The target was an XRE family transcriptional regulator from Hymenobacter, possibly a single domain of the protein.

Target sequence: MTVSYADTLLYAQGRLKMLGNGELKPFCEAHQLTYTNVVNLKNGKLKRDEPRLVQRVLASLGIPAQLLRFPLTGKTTWFVLPDAQALASFQTQLTFLTAPKL

Its site combined a helix bearing R52, Q55 and R56, a strand running from Q66 to F70, and the loop from P71 to G74, with M1, T2, T76, W78 and V80 alongside. The starting design was a minibinder of 76 residues that laid its first helix and second strand against this surface.

Starting binder sequence: GKIEIDIDLDNLPPVLKEHKEEIEKKLEENGLVLPVFEDLLKNGNYIVTEYLIILLPDGKVRIIKETSEKEIKDEQ

Co-folded model of the target and the binder:
Amino acid sequence: MTVSYADTLLYAQGRLKMLGNGELKPFCEAHQLTYTNVVNLKNGKLKRDEPRLVQRVLASLGIPAQLLRFPLTGKTTWFVLPDAQALASFQTQLTFLTAPKL
Amino acid sequence: GKIEIDIDLDNLPPVLKEHKEEIEKKLEENGLVLPVFEDLLKNGNYIVTEYLIILLPDGKVRIIKETSEKEIKDEQ
């Protein structure tokens, strides 16, 4: 069960934006993440795809996903979820996280 | 160790089978040879599996599988 890099990036950004003010730095420290990289991920400032960073952020959010990487021409990366329930939950949360706000 | 098998495209491992059309397209684009990687996080390291996929003249694919462990520090 796989999800695209683009959808997974949106999911991670949405979850990180739900952290309160001042909570991102302690989150990074608790999970041994580089703060400036996670800030850039959250704010859409990464200059290239960073699938391993996204993978580590997901794992820190409680979603252990494998990467499936196609490295040659037209590089693509997919995230592998363990089962159909994990995929359905991911899609439901992604819809909530990306819904337009009034 | 490397593990080598020859299979029909319809018999790909399930995660690769989800992407059969992408695999077929990229085999054409890359001269009938395609590497694909799986990364698993385990205890601060990556366990990396390479699938080297080769399209054979009879329409089967040869898959050469190799697993190795990488430290995360190269990604920090």

Every structure, and every gain, loss or tie described here, was computed rather than measured. Each mutant was built from the best design so far, the baseline, and compared with it.

## H19N/Y46F/E75D

For the binder carrying H19N/Y46F/E75D, predicted association was strongly disfavored relative to the baseline. The binder's H19, in the first helix, had hydrogen-bonded to target T2 and touched L68, F70 and W78, while binder Y46 and E75 lay against target R52. The mutant had no reliable placement, so no single swap could be blamed.

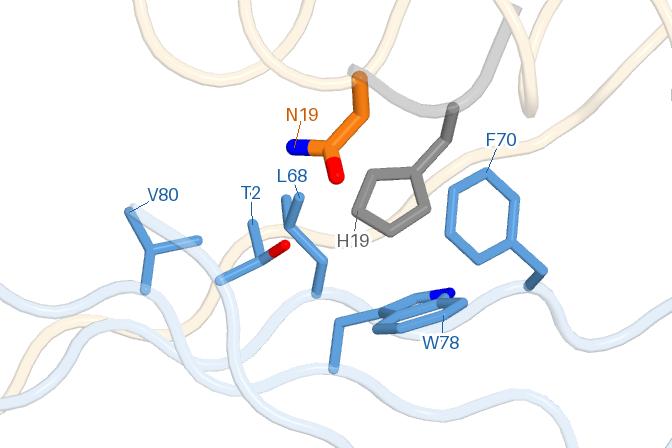
H19N near target T2, L68, F70 and W78, with the old side chain gray, the new one orange and target residues blue. Only one of the repeated predictions is pictured each time, with dashes for its possible hydrogen bonds; some don't hold up in repeat predictions, and the text doesn't count them.

## K26W

With K26W, the binder was predicted to bind less readily. This helical lysine had rested on target F70 and hydrogen-bonded to the backbone of T73 and G74. Tryptophan instead engaged target L72 and T73, and binder E22 lost touch with target F70 and T76. A rigid ring probably suited this loop less than a flexible hydrogen-bond donor.

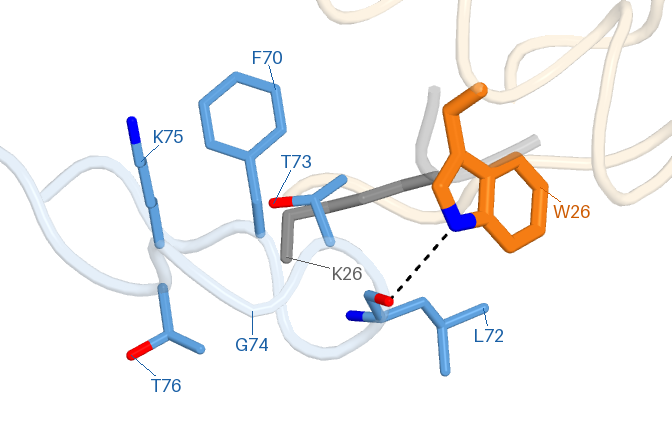
K26W beside target F70, L72, T73 and G74.

## H19S/V36F/F37Y

When H19S/V36F/F37Y was made, modelled binding became much worse. In the binder's second strand, V36 had contacted target L68 and F70, and F37 had paired backbones with target R69. Enlarging both while shrinking H19 may have spoiled the fit, but no dependable complex emerged to show how.

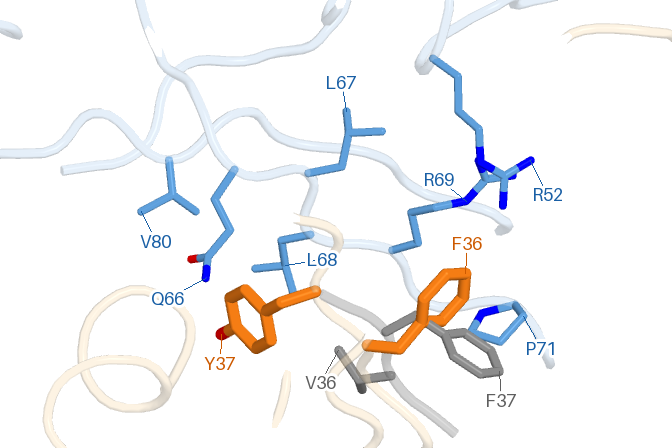
V36F and F37Y near target L68, R69 and P71.

## L32Q/I72D

Predicted association was favored for L32Q/I72D, which became the baseline. The binder's loop residue I72 had leaned on target R56; aspartate kept that contact and added a salt bridge. The backbone of binder G44 also gained a hydrogen bond to that arginine. Binder position 32 made no steady contact before or after, so charge pairing was the likelier explanation, although the swaps were not separated.

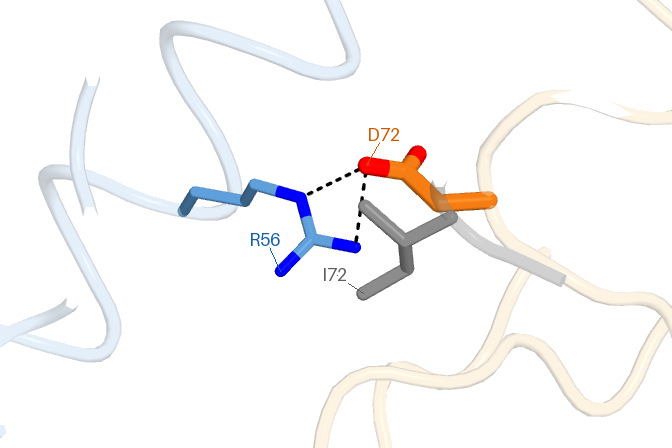
I72D beside target R56.

## Y51H

Given Y51H, the binder was expected to bind far less readily, and its position on the target became uncertain. Y51, in the binder's third strand, had no lasting target contact, so the interface did not explain the loss. The tyrosine may have supported the binder's own fold.

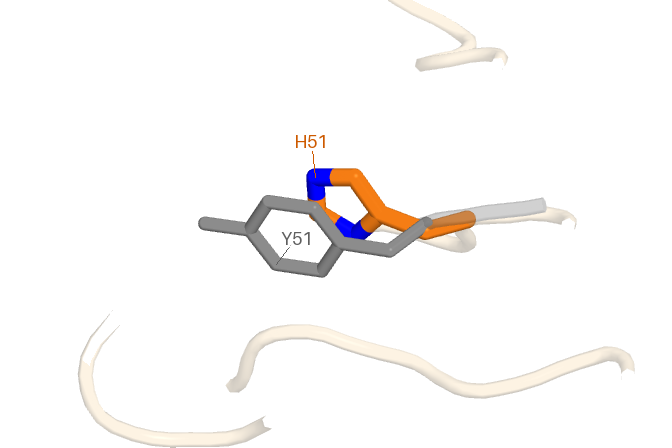
Y51H laid onto the earlier design's pose, with no target residue close enough to draw.

## N30Y

Once N30Y was made, predicted binding was much worse. Both side chains touched target L72 from the binder's first helix. However, hydrogen bonds from binder E22 to target W78 and from binder K26 to target G74 disappeared, suggesting that the larger ring nudged the helix out of place.

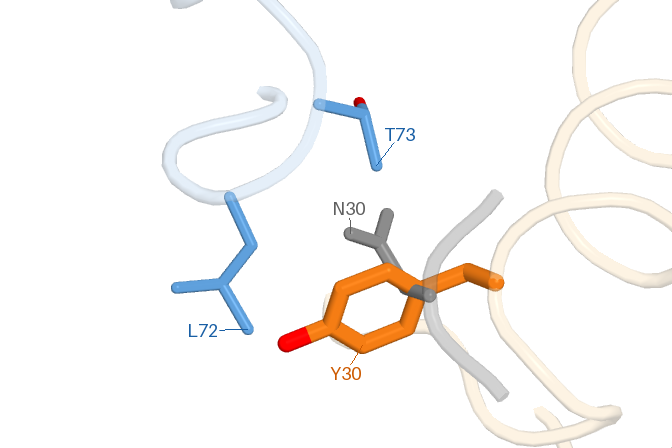
N30Y beside target L72 and T73.

## P35L

For the binder carrying P35L, computed association was favored over the baseline, and the swap was kept. Proline had touched target L72, whereas leucine lay against target L68 and F70 in a shifted pose.

The binder's second strand had slid by one residue. Its V36 replaced F37 as the backbone partner of target R69, and its E38 took over from D39 in pairing with target L67 and forming salt bridges to R52 and R69. Binder V33 and L34 reached target F70 and P71, respectively, while binder V15 left target V80. Proline lacks a backbone NH and restricts strand geometry, so its removal plausibly allowed this arrangement, with leucine covering a hydrophobic patch.

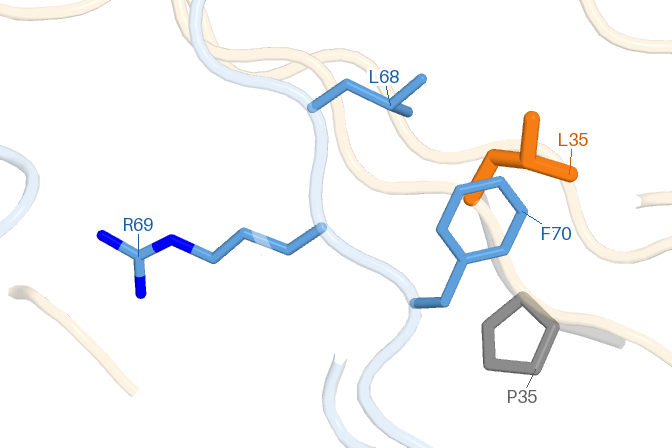
P35L near target L68, R69 and F70, with the old binder laid onto the new pose.

## E18Y/F37L/E38D

With E18Y/F37L/E38D, the binder was predicted to bind less readily. Binder Y18 touched target M1 but lacked the glutamate's hydrogen bond to its backbone. Binder L37 still met target Q66 and L68, and binder D38 preserved the salt bridges. Shorter strand side chains may have fitted less snugly, but the contacts singled out no cause.

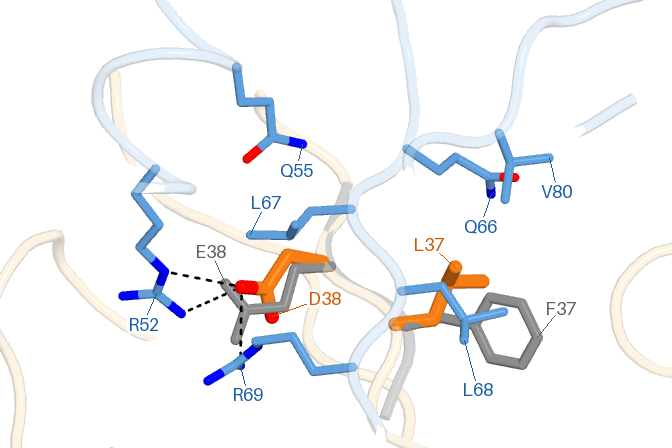
E38D and F37L near target R52, Q66, L68 and R69.

## F37K/E71M

When F37K/E71M was made, modelled binding worsened sharply. The binder's F37 had covered target Q66 and L68; lysine reached only L68. Binder position 71 merely grazed target R52 in either form. Both swaps made the binder more positive, probably a poor match for an arginine-rich site.

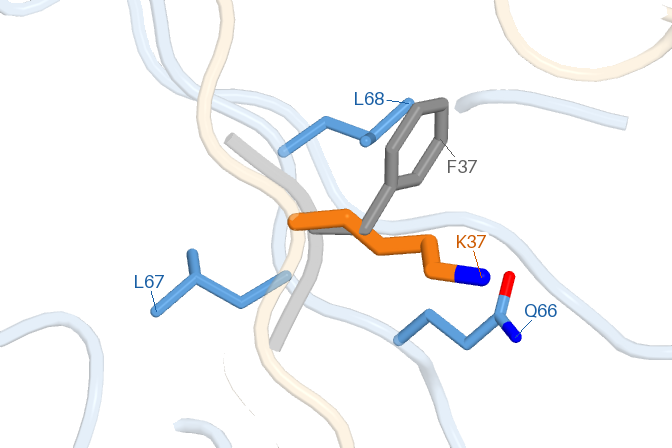
F37K beside target Q66, L67 and L68.

## E18D/E22W/L34Y

Predicted association was strongly disfavored for E18D/E22W/L34Y. The shorter D18 of the binder no longer reached the backbone of target M1. Binder W22 stayed on target F70, and binder Y34 on target P71 and L72, but binder K26 lost F70. Crowding by the new rings was one possible cause.

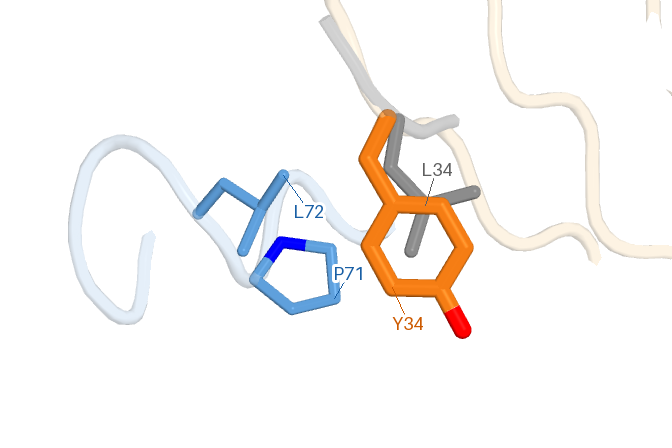
L34Y beside target P71 and L72.

## E75D

Given E75D, the binder was expected to bind about as before, and the baseline stood. This binder loop position went from no steady contact to a salt bridge with target R52. Exposed ion pairs often gain little over hydration, and that arginine already had a partner in binder E38.

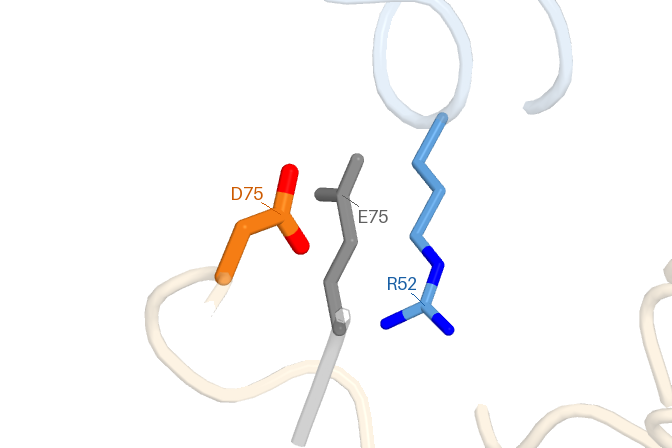
E75D beside target R52, with the old binder laid onto the new pose.

## V36D/Y46T/K73W

Once V36D/Y46T/K73W was made, predicted binding was far worse, with no trustworthy docking. Binder V36 had paired with target R69 and touched P71, binder Y46 had contacted target R52 and R56, and binder K73 had only brushed R52. Aspartate favors strands much less than valine, and threonine lacks tyrosine's reach, so either could have contributed.

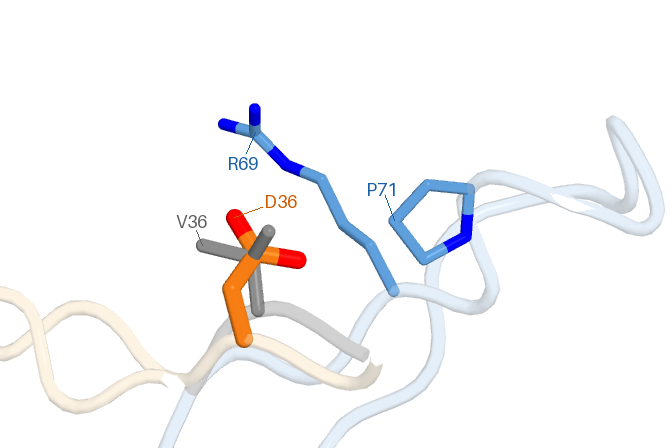
V36D near target R69 and P71.

## K70E

For the binder carrying K70E, computed association was on par with the baseline, and the swap was not kept. In the binder's fourth strand, lysine had made no steady contact, whereas glutamate formed a salt bridge with target R52. As with E75D, another acid for this arginine seemed to add little.

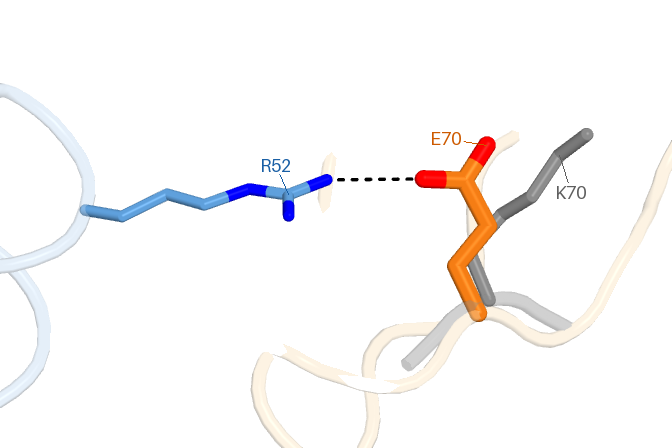
K70E beside target R52.

## E4I/K26R/E29K

With E4I/K26R/E29K, the binder was predicted to bind more readily, and all three swaps entered the baseline. Like lysine, binder R26 contacted target F70 and the T73 backbone, but it also hydrogen-bonded to T76 and the G74 backbone. The binder's E71 backbone gained a hydrogen bond to target R52. Arginine's broad donor group plausibly suited the target loop, though binder positions 4 and 29, without steady contacts, could have helped indirectly.

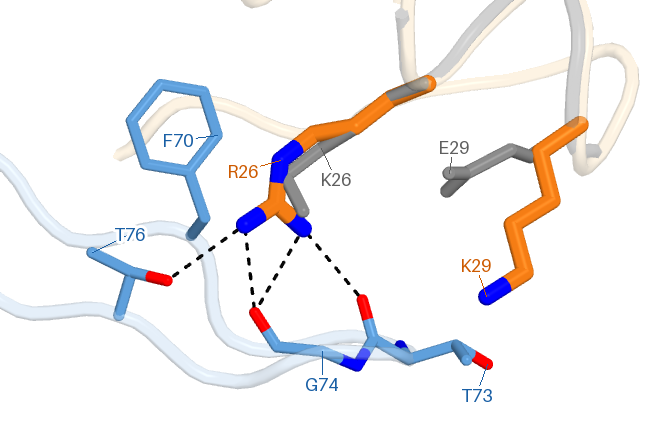
K26R and E29K near target F70, T73, G74 and T76.

## E18Y/H19Q/Y46Q

When E18Y/H19Q/Y46Q was made, modelled binding was much worse. Binder position 18 lost its hydrogen bond to target M1, while binder Q19 kept the contact with target L68. The binder's Y46 had spanned target R52 and R56; glutamine hydrogen-bonded to R52 and Q55 but abandoned R56. The new bonds apparently did not offset these losses.

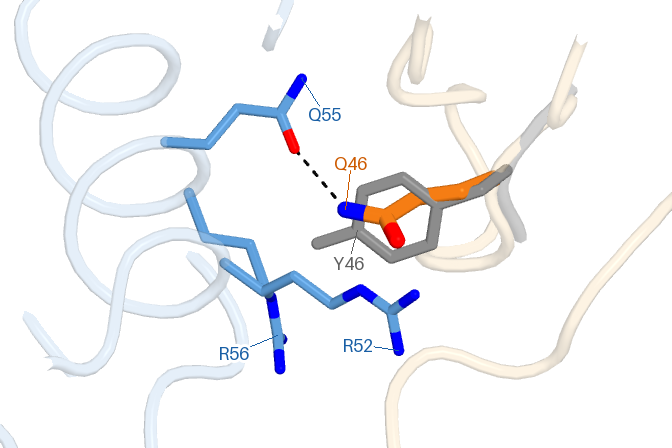
Y46Q beside target R52, Q55 and R56.

## L35F/D72G

Predicted association was strongly disfavored for L35F/D72G. Binder F35 touched target L68 and F70, as leucine had. Glycine at binder position 72, however, lost the salt bridge to target R56 and the backbone hydrogen bond to R52. This echoed the earlier gain with aspartate, although a poor phenylalanine fit could not be excluded.

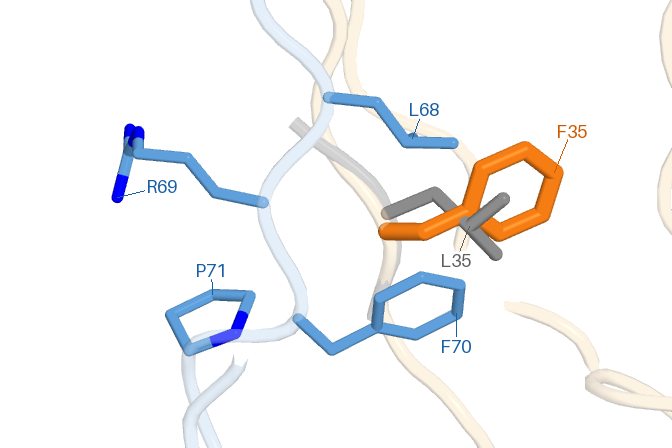
L35F beside target L68, R69, F70 and P71.

## What the target wanted

The best design carried E4I/K26R/E29K/L32Q/P35L/I72D. It was predicted to bind far better than the starting binder, with a confidently modelled interface.

Final binder sequence: GKIIIDIDLDNLPPVLKEHKEEIEKRLEKNGQVLLVFEDLLKNGNYIVTEYLIILLPDGKVRIIKETSEKEDKDEQ

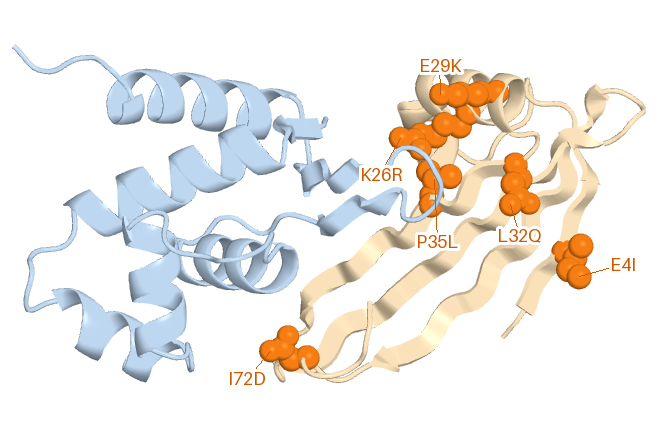
The whole final complex, with the target pale blue, the binder pale orange and side chains that differ from the start as orange spheres.

The predictions favored a binder strand paired with target L67 and R69, with hydrophobic L34, L35, V36 and F37 covering the target surface from L68 to L72. Leucine rather than proline at binder position 35 was the only gain traced to a single swap. Around the target's arginines, the favored design placed acidic E38 against R52 and R69, acidic D72 against R56, and aromatic Y46 across R52 and R56. From its helix, the long donor R26 met the target loop and E18 reached target M1.

The predictions disfavored tryptophan at binder position 26, tyrosine at 30 and histidine at 51, and gave no reward for extra acids near target R52. Mutants replacing binder E18, H19, V36, F37 or Y46 also fared poorly, although those swaps were never tested alone.